Student: What is the starting design, and how does it sit on its target?

Tutor: It is an antibody Fv modelled against the molecular chaperone DnaJ from Bacillaceae. The structures and binding effects here are all predictions, not measurements.

Student: These are the sequences, with each chain numbered sequentially.

Target: MGICRDCFDGKIYDEHHQQYENLDREIIRLTEVSHFSYEEAFKRAIRLYPAVKNCPECNGTGKIGD

Starting Fv: VH: QVQLVQSGAEVKKPGESLKISCKGSGYDITDLLIGWVRQKPGKGLEWVGIIYPKVSYKRYSPSFQGLVTFSADKSSSTAYLQWSSLQASDTAIYYCARIDPDTGATNLDVWGQGTTVTVSS VL: QSVLTQPPSASGTPGQRVTISCSGGSSKFGDAYVNWYQQLPATAPKLLIYNDNNRPSGVSDRFSGSKSGTSASLAISGLQSVDEADYFCAAADYSISPGLFGGGTKLTVL

Backbone model:
């Protein structure tokens, strides 16, 4: 099938990561000030503050089935 | 069309745990953000927080940080709000509501019917 | 403490136009979208106005929203007895997530 629907590029939020507050602040800025969608905000914010971990559904690959 | 159906009223004592549910139908809950809103008796609305189940992103209002836990079960399209130890001050109606993750706004455009939680000795 | 400022009450007679104000405590309020919610007695809130001045499908054009500077306003024209409800504004608060609600305005139709 292809794209994992339970993650973003193989990644999900990690609330225990040392940078989680920085990621939260950036997502807030992107959504509430710059009016990006939550999906776009998450994509952009994790590039700066990678408070993420591997998706358990796809093991970090971003892809399901093949 | 999205509908949000919440679990029934709860009567609890201080110190007890509780987990209430918000089930989405007409859409996969992983395609939604879910907001939780509290309304104490005779009072206004206040944010509890949001959960974005697709990526397990959670954001709690400061007054609820450490007091409640959000979770979701993607297979059953259900979001949960959970207390490990209820207090009398938790007595309120708790609403879940939808936020479309394809927007940057916190527009709560579909509301559940609310779950009344009563905490008393 | 963490609320947007609304008058606690408002009133009018049938057919009148009533406005309800909402203001934030910071200059960042001017950058935020404001939503308005109607709560009829013993019911869940209902989205009435989103992103300052847009009406969802099914909301009467008697309701309108506006925003200027650090203040937002909900206007109800042609007031009807069924408009008697609590009205809440809401906006993002960059420092307090996911945002704030106003304290609510109880509208009475005389």
């Amino acid at each position: 099938m292809g794209i994992c629907r339970d993650c973003f590029d193989g990644k999900i939020y990690d609330e225990h990561h040392q940078q989680y507050e920085n990621l939260d602040r950036e997502i807030i800025r992107l959504t509430e000030v710059s009016h990006f969608s939550y999906e776009e905000a998450f994509k952009r914010a994790i590039r700066l503050y990678p408070a993420v971990k591997n998706c358990p559904e796809c093991n970090g690959t971003g892809k399901i089935g093949d | 069309q999205v509908q949000l159906v919440q679990s029934g009223a709860e009567v609890k004592k201080p110190g007890e745990s509780l987990k209430i549910s918000c089930k989405g139908s007409g859409y996969d809950i992983t395609d939604l953000l879910i907001g939780w809103v509290r309304q104490k008796p005779g009072k206004g609305l206040e944010w509890v927080g949001i959960i974005y189940p697709k990526v397990s992103y959670k954001r709690y209002s400061p007054s609820f940080q450490g007091l409640v836990t959000f979770s979701a079960d993607k297979s059953s399209s259900t979001a949960y709000l959970q207390w490990s130890s209820l207090q009398a001050s938790d007595t309120a109606i708790y609403y879940c509501a939808r936020i479309d993750p394809d927007t940057g706004a916190t527009n709560l455009d579909v509301w559940g019917q609310g779950t009344t939680v009563t905490v008393s000795s | 403490q963490s609320v947007l400022t609304q008058p606690p009450s408002a009133s009018g007679t049938p057919g009148q136009r009533v406005t309800i104000s909402c203001s934030g405590g910071s200059s960042k309020f001017g950058d935020a979208y404001v939503n308005w919610y109607q709560q009829l007695p013993a019911t869940a809130p209902k989205l009435l106005i989103y992103n300052d001045n847009n009406r969802p499908s099914g909301v009467s054009d008697r309701f309108s929203g506006s925003k200027s500077g650090t203040s937002a306003s909900l206007a109800i024209s042609g007031l009807q007895s069924v408009d008697e409800a609590d009205y809440f504004c809401a906006a993002a608060d960059y420092s307090i997530s996911p945002g704030l609600f106003g304290g609510g305005t109880k509208l009475t139709v005389l």

Tutor: In CDR-H2, heavy V55 lies against target C7, F8 and F42 and pairs backbones with Y13, while heavy Y57 hydrogen-bonds to target D24. Heavy L33, I50 and P101 meet target Y38. The light chain covers target I28, E32, V33 and H35.

Student: What happens with heavy S56V, heavy Y57I and light Y94S?

Tutor: Predicted affinity falls sharply, and no reliable pose emerges. Isoleucine cannot make heavy Y57's bond to target D24, and serine lacks the ring that light Y94 lays over target I28 and V33. Either loss could matter.

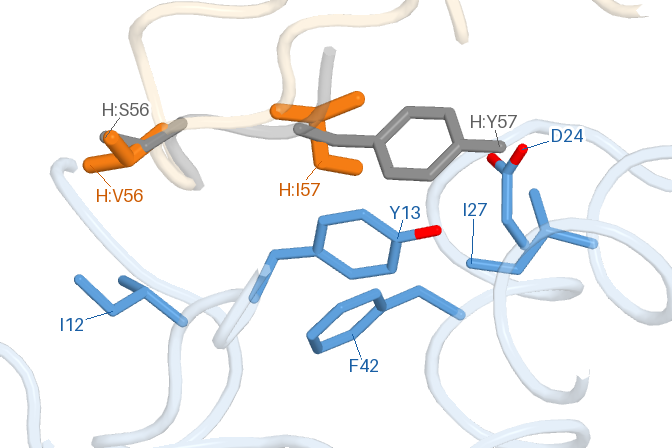
Heavy Y57I and S56V near target I12, Y13 and D24, with old side chains gray, new ones orange and target residues blue. Each close-up shows one of several predicted models, with close polar atoms joined by dashes; a bond that most other predictions lack is treated as absent in the text.

Student: And light P98A alone?

Tutor: It is a better predicted binder and becomes the working design. The CDR-L3 proline only grazes target E32, and alanine makes no lasting contact, so the benefit is probably indirect. Heavy Y52 and K54 gain target F8, and heavy A105's backbone bonds to E32, although K54 loses its salt bridge to target E39.

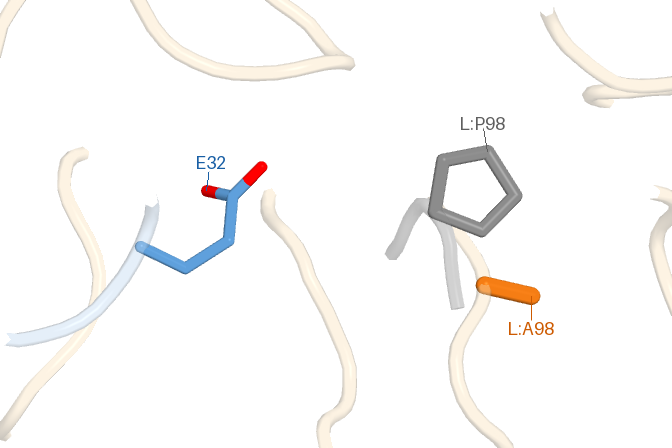
Light P98A beside target E32.

Student: How about heavy D31K, heavy V55I and light Y33N?

Tutor: The calculation strongly disfavors them. Heavy I55 adds target I12, and light N33 hydrogen-bonds to target E32 and H35, but heavy Y52 slips off target F8 and Y38. That loss, or placing lysine near positive target R5, may outweigh the gains.

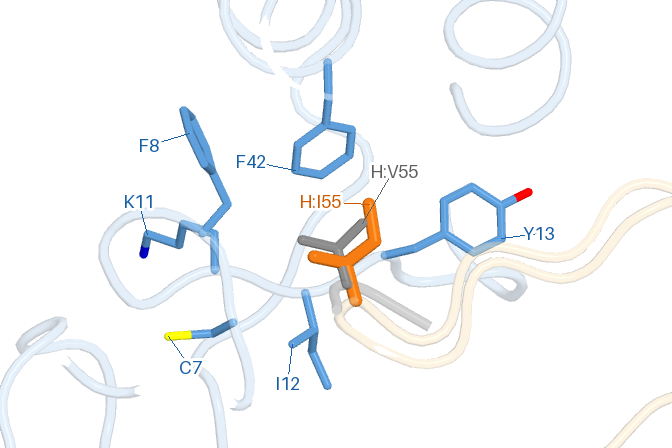
Heavy V55I among target C7, F8, I12 and F42.

Student: What does heavy G104P do?

Tutor: It is expected to reduce affinity. This CDR-H3 position loses its faint contact with target E32, and heavy Y52 leaves target Y38. Proline restricts the backbone, which may not suit the loop as it stands.

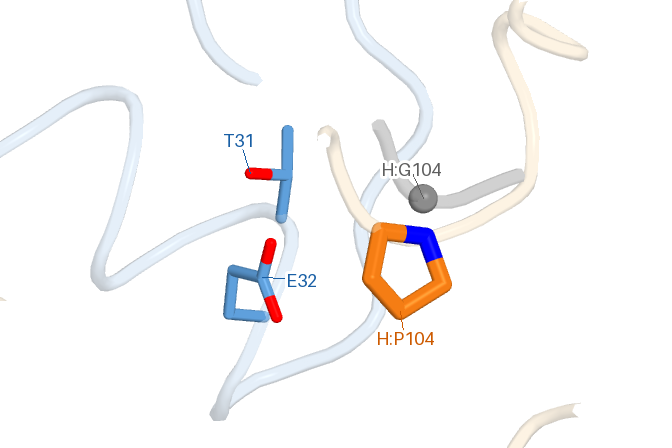
Heavy G104P near target T31 and E32.

Student: What about heavy S56W?

Tutor: Predicted affinity is essentially unchanged, so the serine stays. Tryptophan rests against target I12, which serine only brushes, suggesting spare room but little reward for filling it.

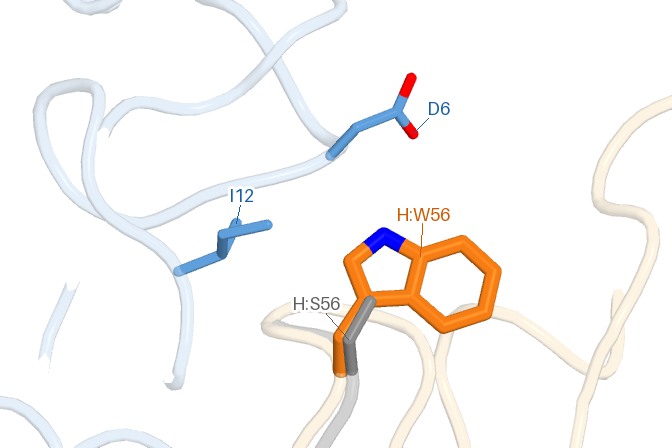
Heavy S56W near target D6 and I12.

Student: And heavy A105V?

Tutor: This candidate is a much poorer predicted binder, with no dependable pose. Alanine's backbone bonds to target E32, and a branched side chain may not fit so close.

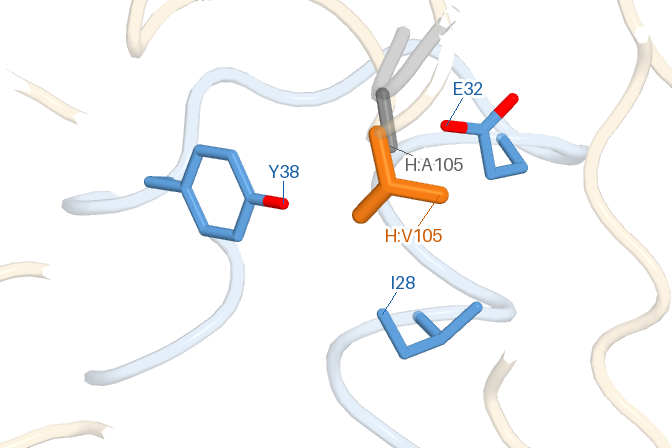
Heavy A105V near target I28, E32 and Y38.

Student: Suppose we combine heavy L33F, Y52V and G104K?

Tutor: Predicted affinity drops steeply, and the placement becomes uncertain. Heavy L33 and Y52 both contact target Y38, so enlarging one and shrinking the other may spoil that fit. The lysine's share is unclear.

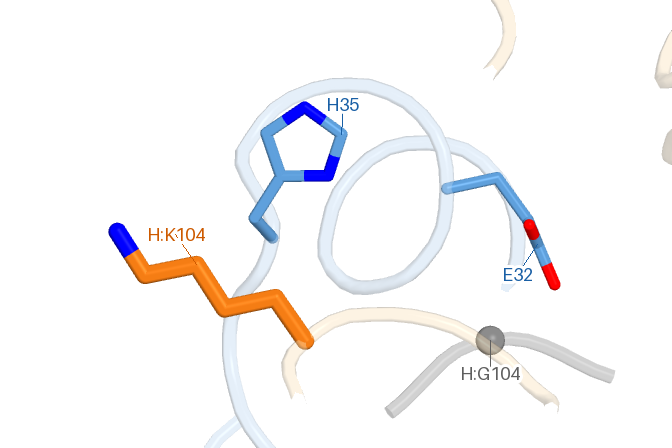
Heavy G104K, overlaid on the earlier design's pose, near target E32 and H35.

Student: What about heavy K54R, D102S and G104P?

Tutor: They are expected to enhance affinity, and all enter the working design. Heavy R54 stretches along target R5 through F8 and bonds to the backbones of C4 and C7, as suits arginine's many hydrogen-bond donors. Heavy S102 eases away from target S37, and heavy P104 skims target E32. Since G104P alone is disfavored, its companions or the combination presumably supply the gain.

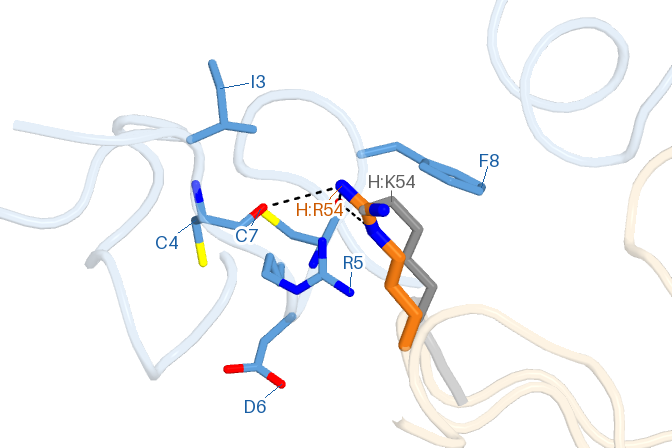
Heavy K54R along target C4, R5, D6, C7 and F8.

Student: How do heavy L33P, V55I and R59L fare?

Tutor: They make a far poorer predicted binder. Heavy P33 still meets target Y38, and heavy I55 again reaches target I12. Leucine keeps heavy R59's contact with target I28 but loses its salt bridge to E32 and hydrogen bond to Y38, a plausible cost.

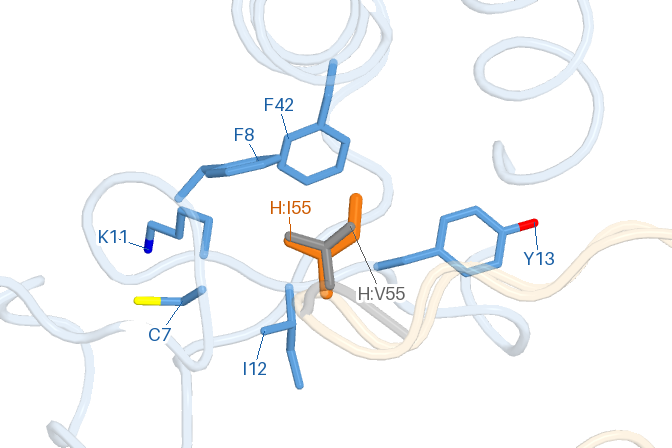
Heavy V55I among target F8, I12, Y13 and F42.

Student: And heavy Y57M, P101M and P104Y?

Tutor: This set is heavily disfavored by the calculation. Heavy M57 loses the hydrogen bond to target D24, and heavy M101 loses the backbone pairing with target Y38. Heavy Y104 gains target T31, E32 and H35, apparently without compensating.

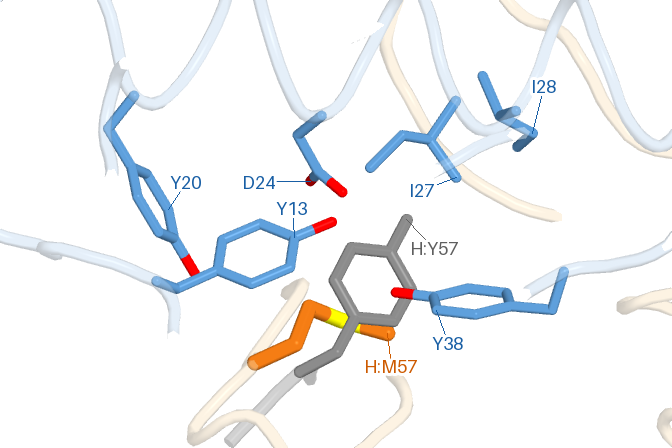
Heavy Y57M near target Y13, D24 and Y38.

Student: What of heavy R54K, heavy Y57S and light Y94D?

Tutor: Predicted affinity falls a long way, with no trustworthy pose. The edits remove the arginine and two interface rings, and aspartate puts a negative charge where light Y94 meets acidic target E32. Any of these could contribute.

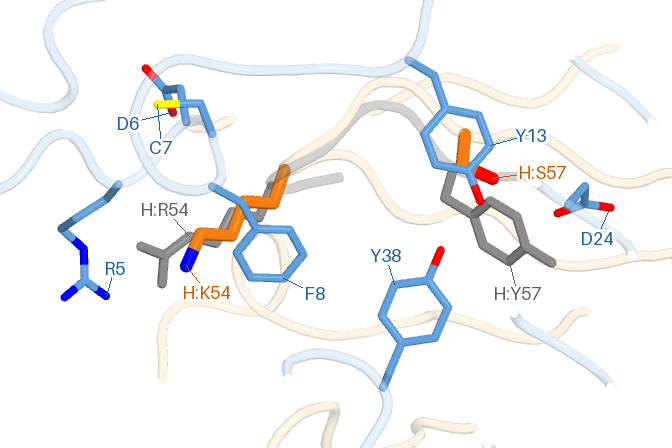
Heavy R54K and Y57S near target C7, F8, Y13 and D24.

Student: How about heavy L33R, heavy Y57H and light D31G?

Tutor: They are expected to reduce affinity greatly. Heavy H57 hydrogen-bonds to target Y13, D24 and Y38, heavy R33 still contacts Y38, and light G31 remains peripheral. Light Y94 loses its bond to target E32's backbone, but the contacts don't explain so large a drop.

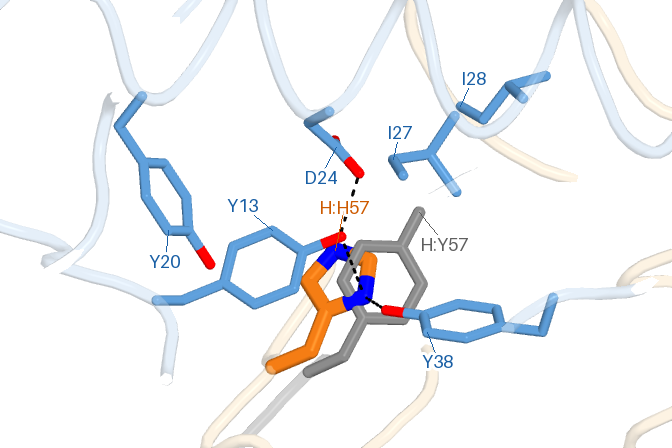
Heavy Y57H near target Y13, D24 and Y38.

Student: And heavy D31R, I50S and Y52L?

Tutor: The candidate is a much poorer predicted binder. Heavy D31's salt bridge with target R5 gives way to two neighboring positive charges. Heavy S50 and L52 both lose touch with target Y38. Repulsion and thinner packing probably both count.

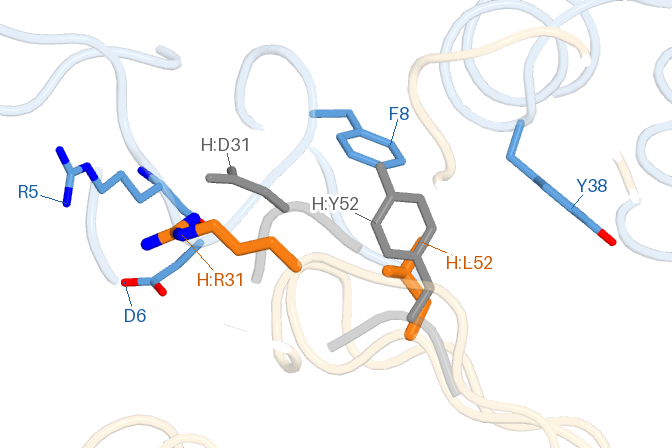
Heavy Y52L and D31R near target R5, F8 and Y38.

Student: What does heavy N107G do?

Tutor: Predicted affinity falls sharply. Neither residue holds a contact with the target, yet heavy Y52 and Y57 both leave target Y38. Glycine may loosen CDR-H3 and shift its neighbors.

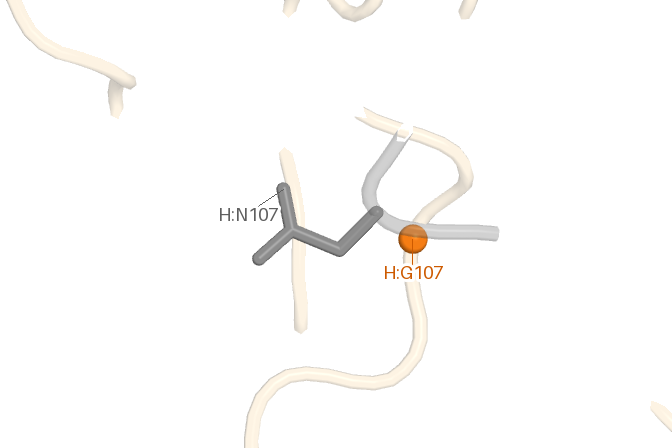
Heavy N107G, with no target residue near enough to draw.

Student: And light S97V?

Tutor: The calculation strongly disfavors it. Valine presses against target D24 and I28, where serine only grazes I28, and heavy Y52 and Y57 again lose target Y38. The added bulk may nudge the Fv out of position.

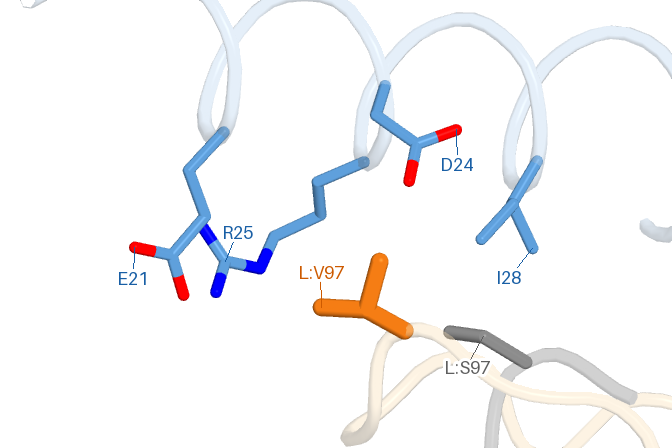
Light S97V near target D24 and I28.

Student: What about heavy Y57L, R59A and P101S?

Tutor: A large reduction in affinity is expected, and no convincing pose forms. All three original residues contact target Y38, and the replacements cannot make the side-chain bonds to target D24 and E32, which may explain it.

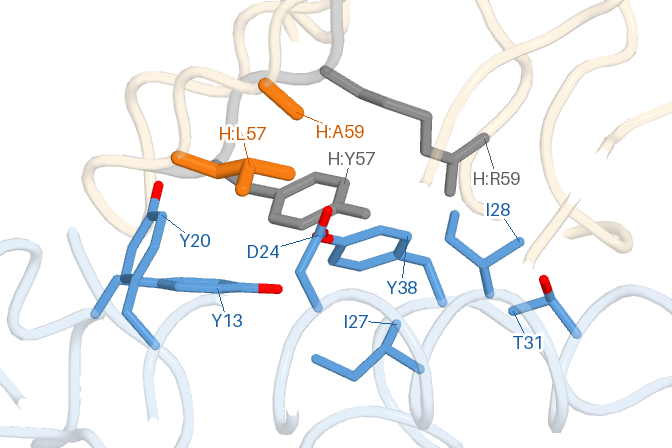
Heavy Y57L and R59A near target D24, I28 and Y38.

Student: And heavy L32Y, heavy L108F and light A32I?

Tutor: Predicted affinity rises, and this becomes the working design. Neither heavy position engages the target before or after, and light I32 only brushes target E32 and V33. Nearby, light K28 and D31 gain V33 and light Y33 bonds to target H35, while light Y94 lets go of E32. The larger side chains may reposition the loops, though none can be credited individually.

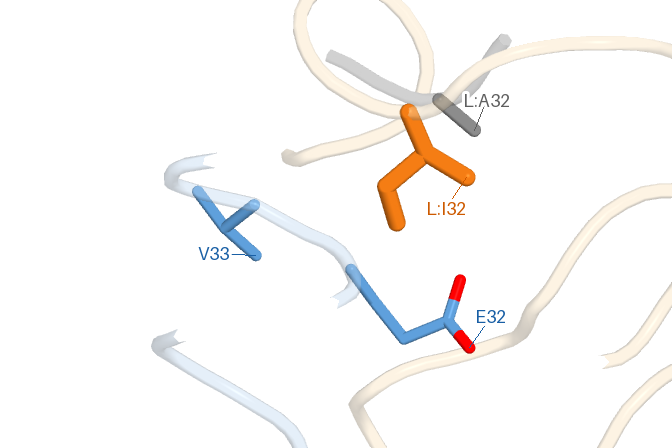
Light A32I beside target E32 and V33.

Student: Which design is best overall?

Tutor: That one, a far better predicted binder than the start, with a confidently modelled interface. It carries heavy L32Y, K54R, D102S, G104P and L108F, plus light A32I and P98A.

Final Fv: VH: QVQLVQSGAEVKKPGESLKISCKGSGYDITDYLIGWVRQKPGKGLEWVGIIYPRVSYKRYSPSFQGLVTFSADKSSSTAYLQWSSLQASDTAIYYCARIDPSTPATNFDVWGQGTTVTVSS VL: QSVLTQPPSASGTPGQRVTISCSGGSSKFGDIYVNWYQQLPATAPKLLIYNDNNRPSGVSDRFSGSKSGTSASLAISGLQSVDEADYFCAAADYSISAGLFGGGTKLTVL

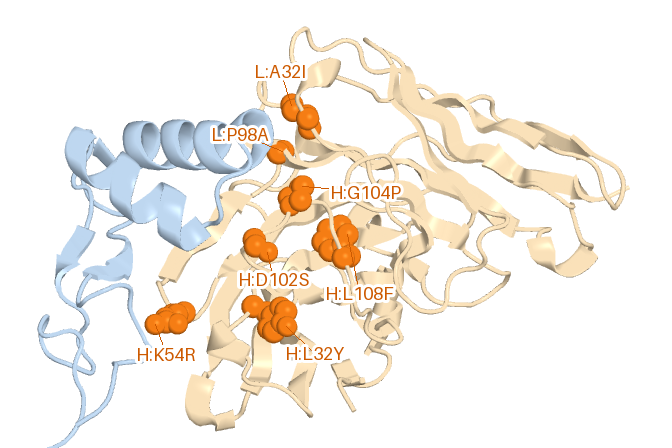
The final complex, with the target pale blue, the binder pale orange and side chains that differ from the start as orange spheres.

Student: So what does this target want from a binder?

Tutor: The predictions favor arginine at heavy 54 along target C4 to F8, valine at heavy 55 pairing backbones with target Y13, and aspartate at heavy 31 facing target R5. Around target Y38 they favor heavy L33, Y52 and P101, together with heavy Y57, which also bonds to D24, and heavy R59, which bridges to E32. Light Y33 and Y94 supply rings for target H35 and I28. Most of these preferences rest on combined edits, so they are tentative individually.

The single edits argue more directly for alanine at light 98, for keeping heavy N107, and against enlarging heavy A105 or light S97 to valine. It also looks best to avoid positive charge at heavy 31, and any added contact that costs the packing around target Y38.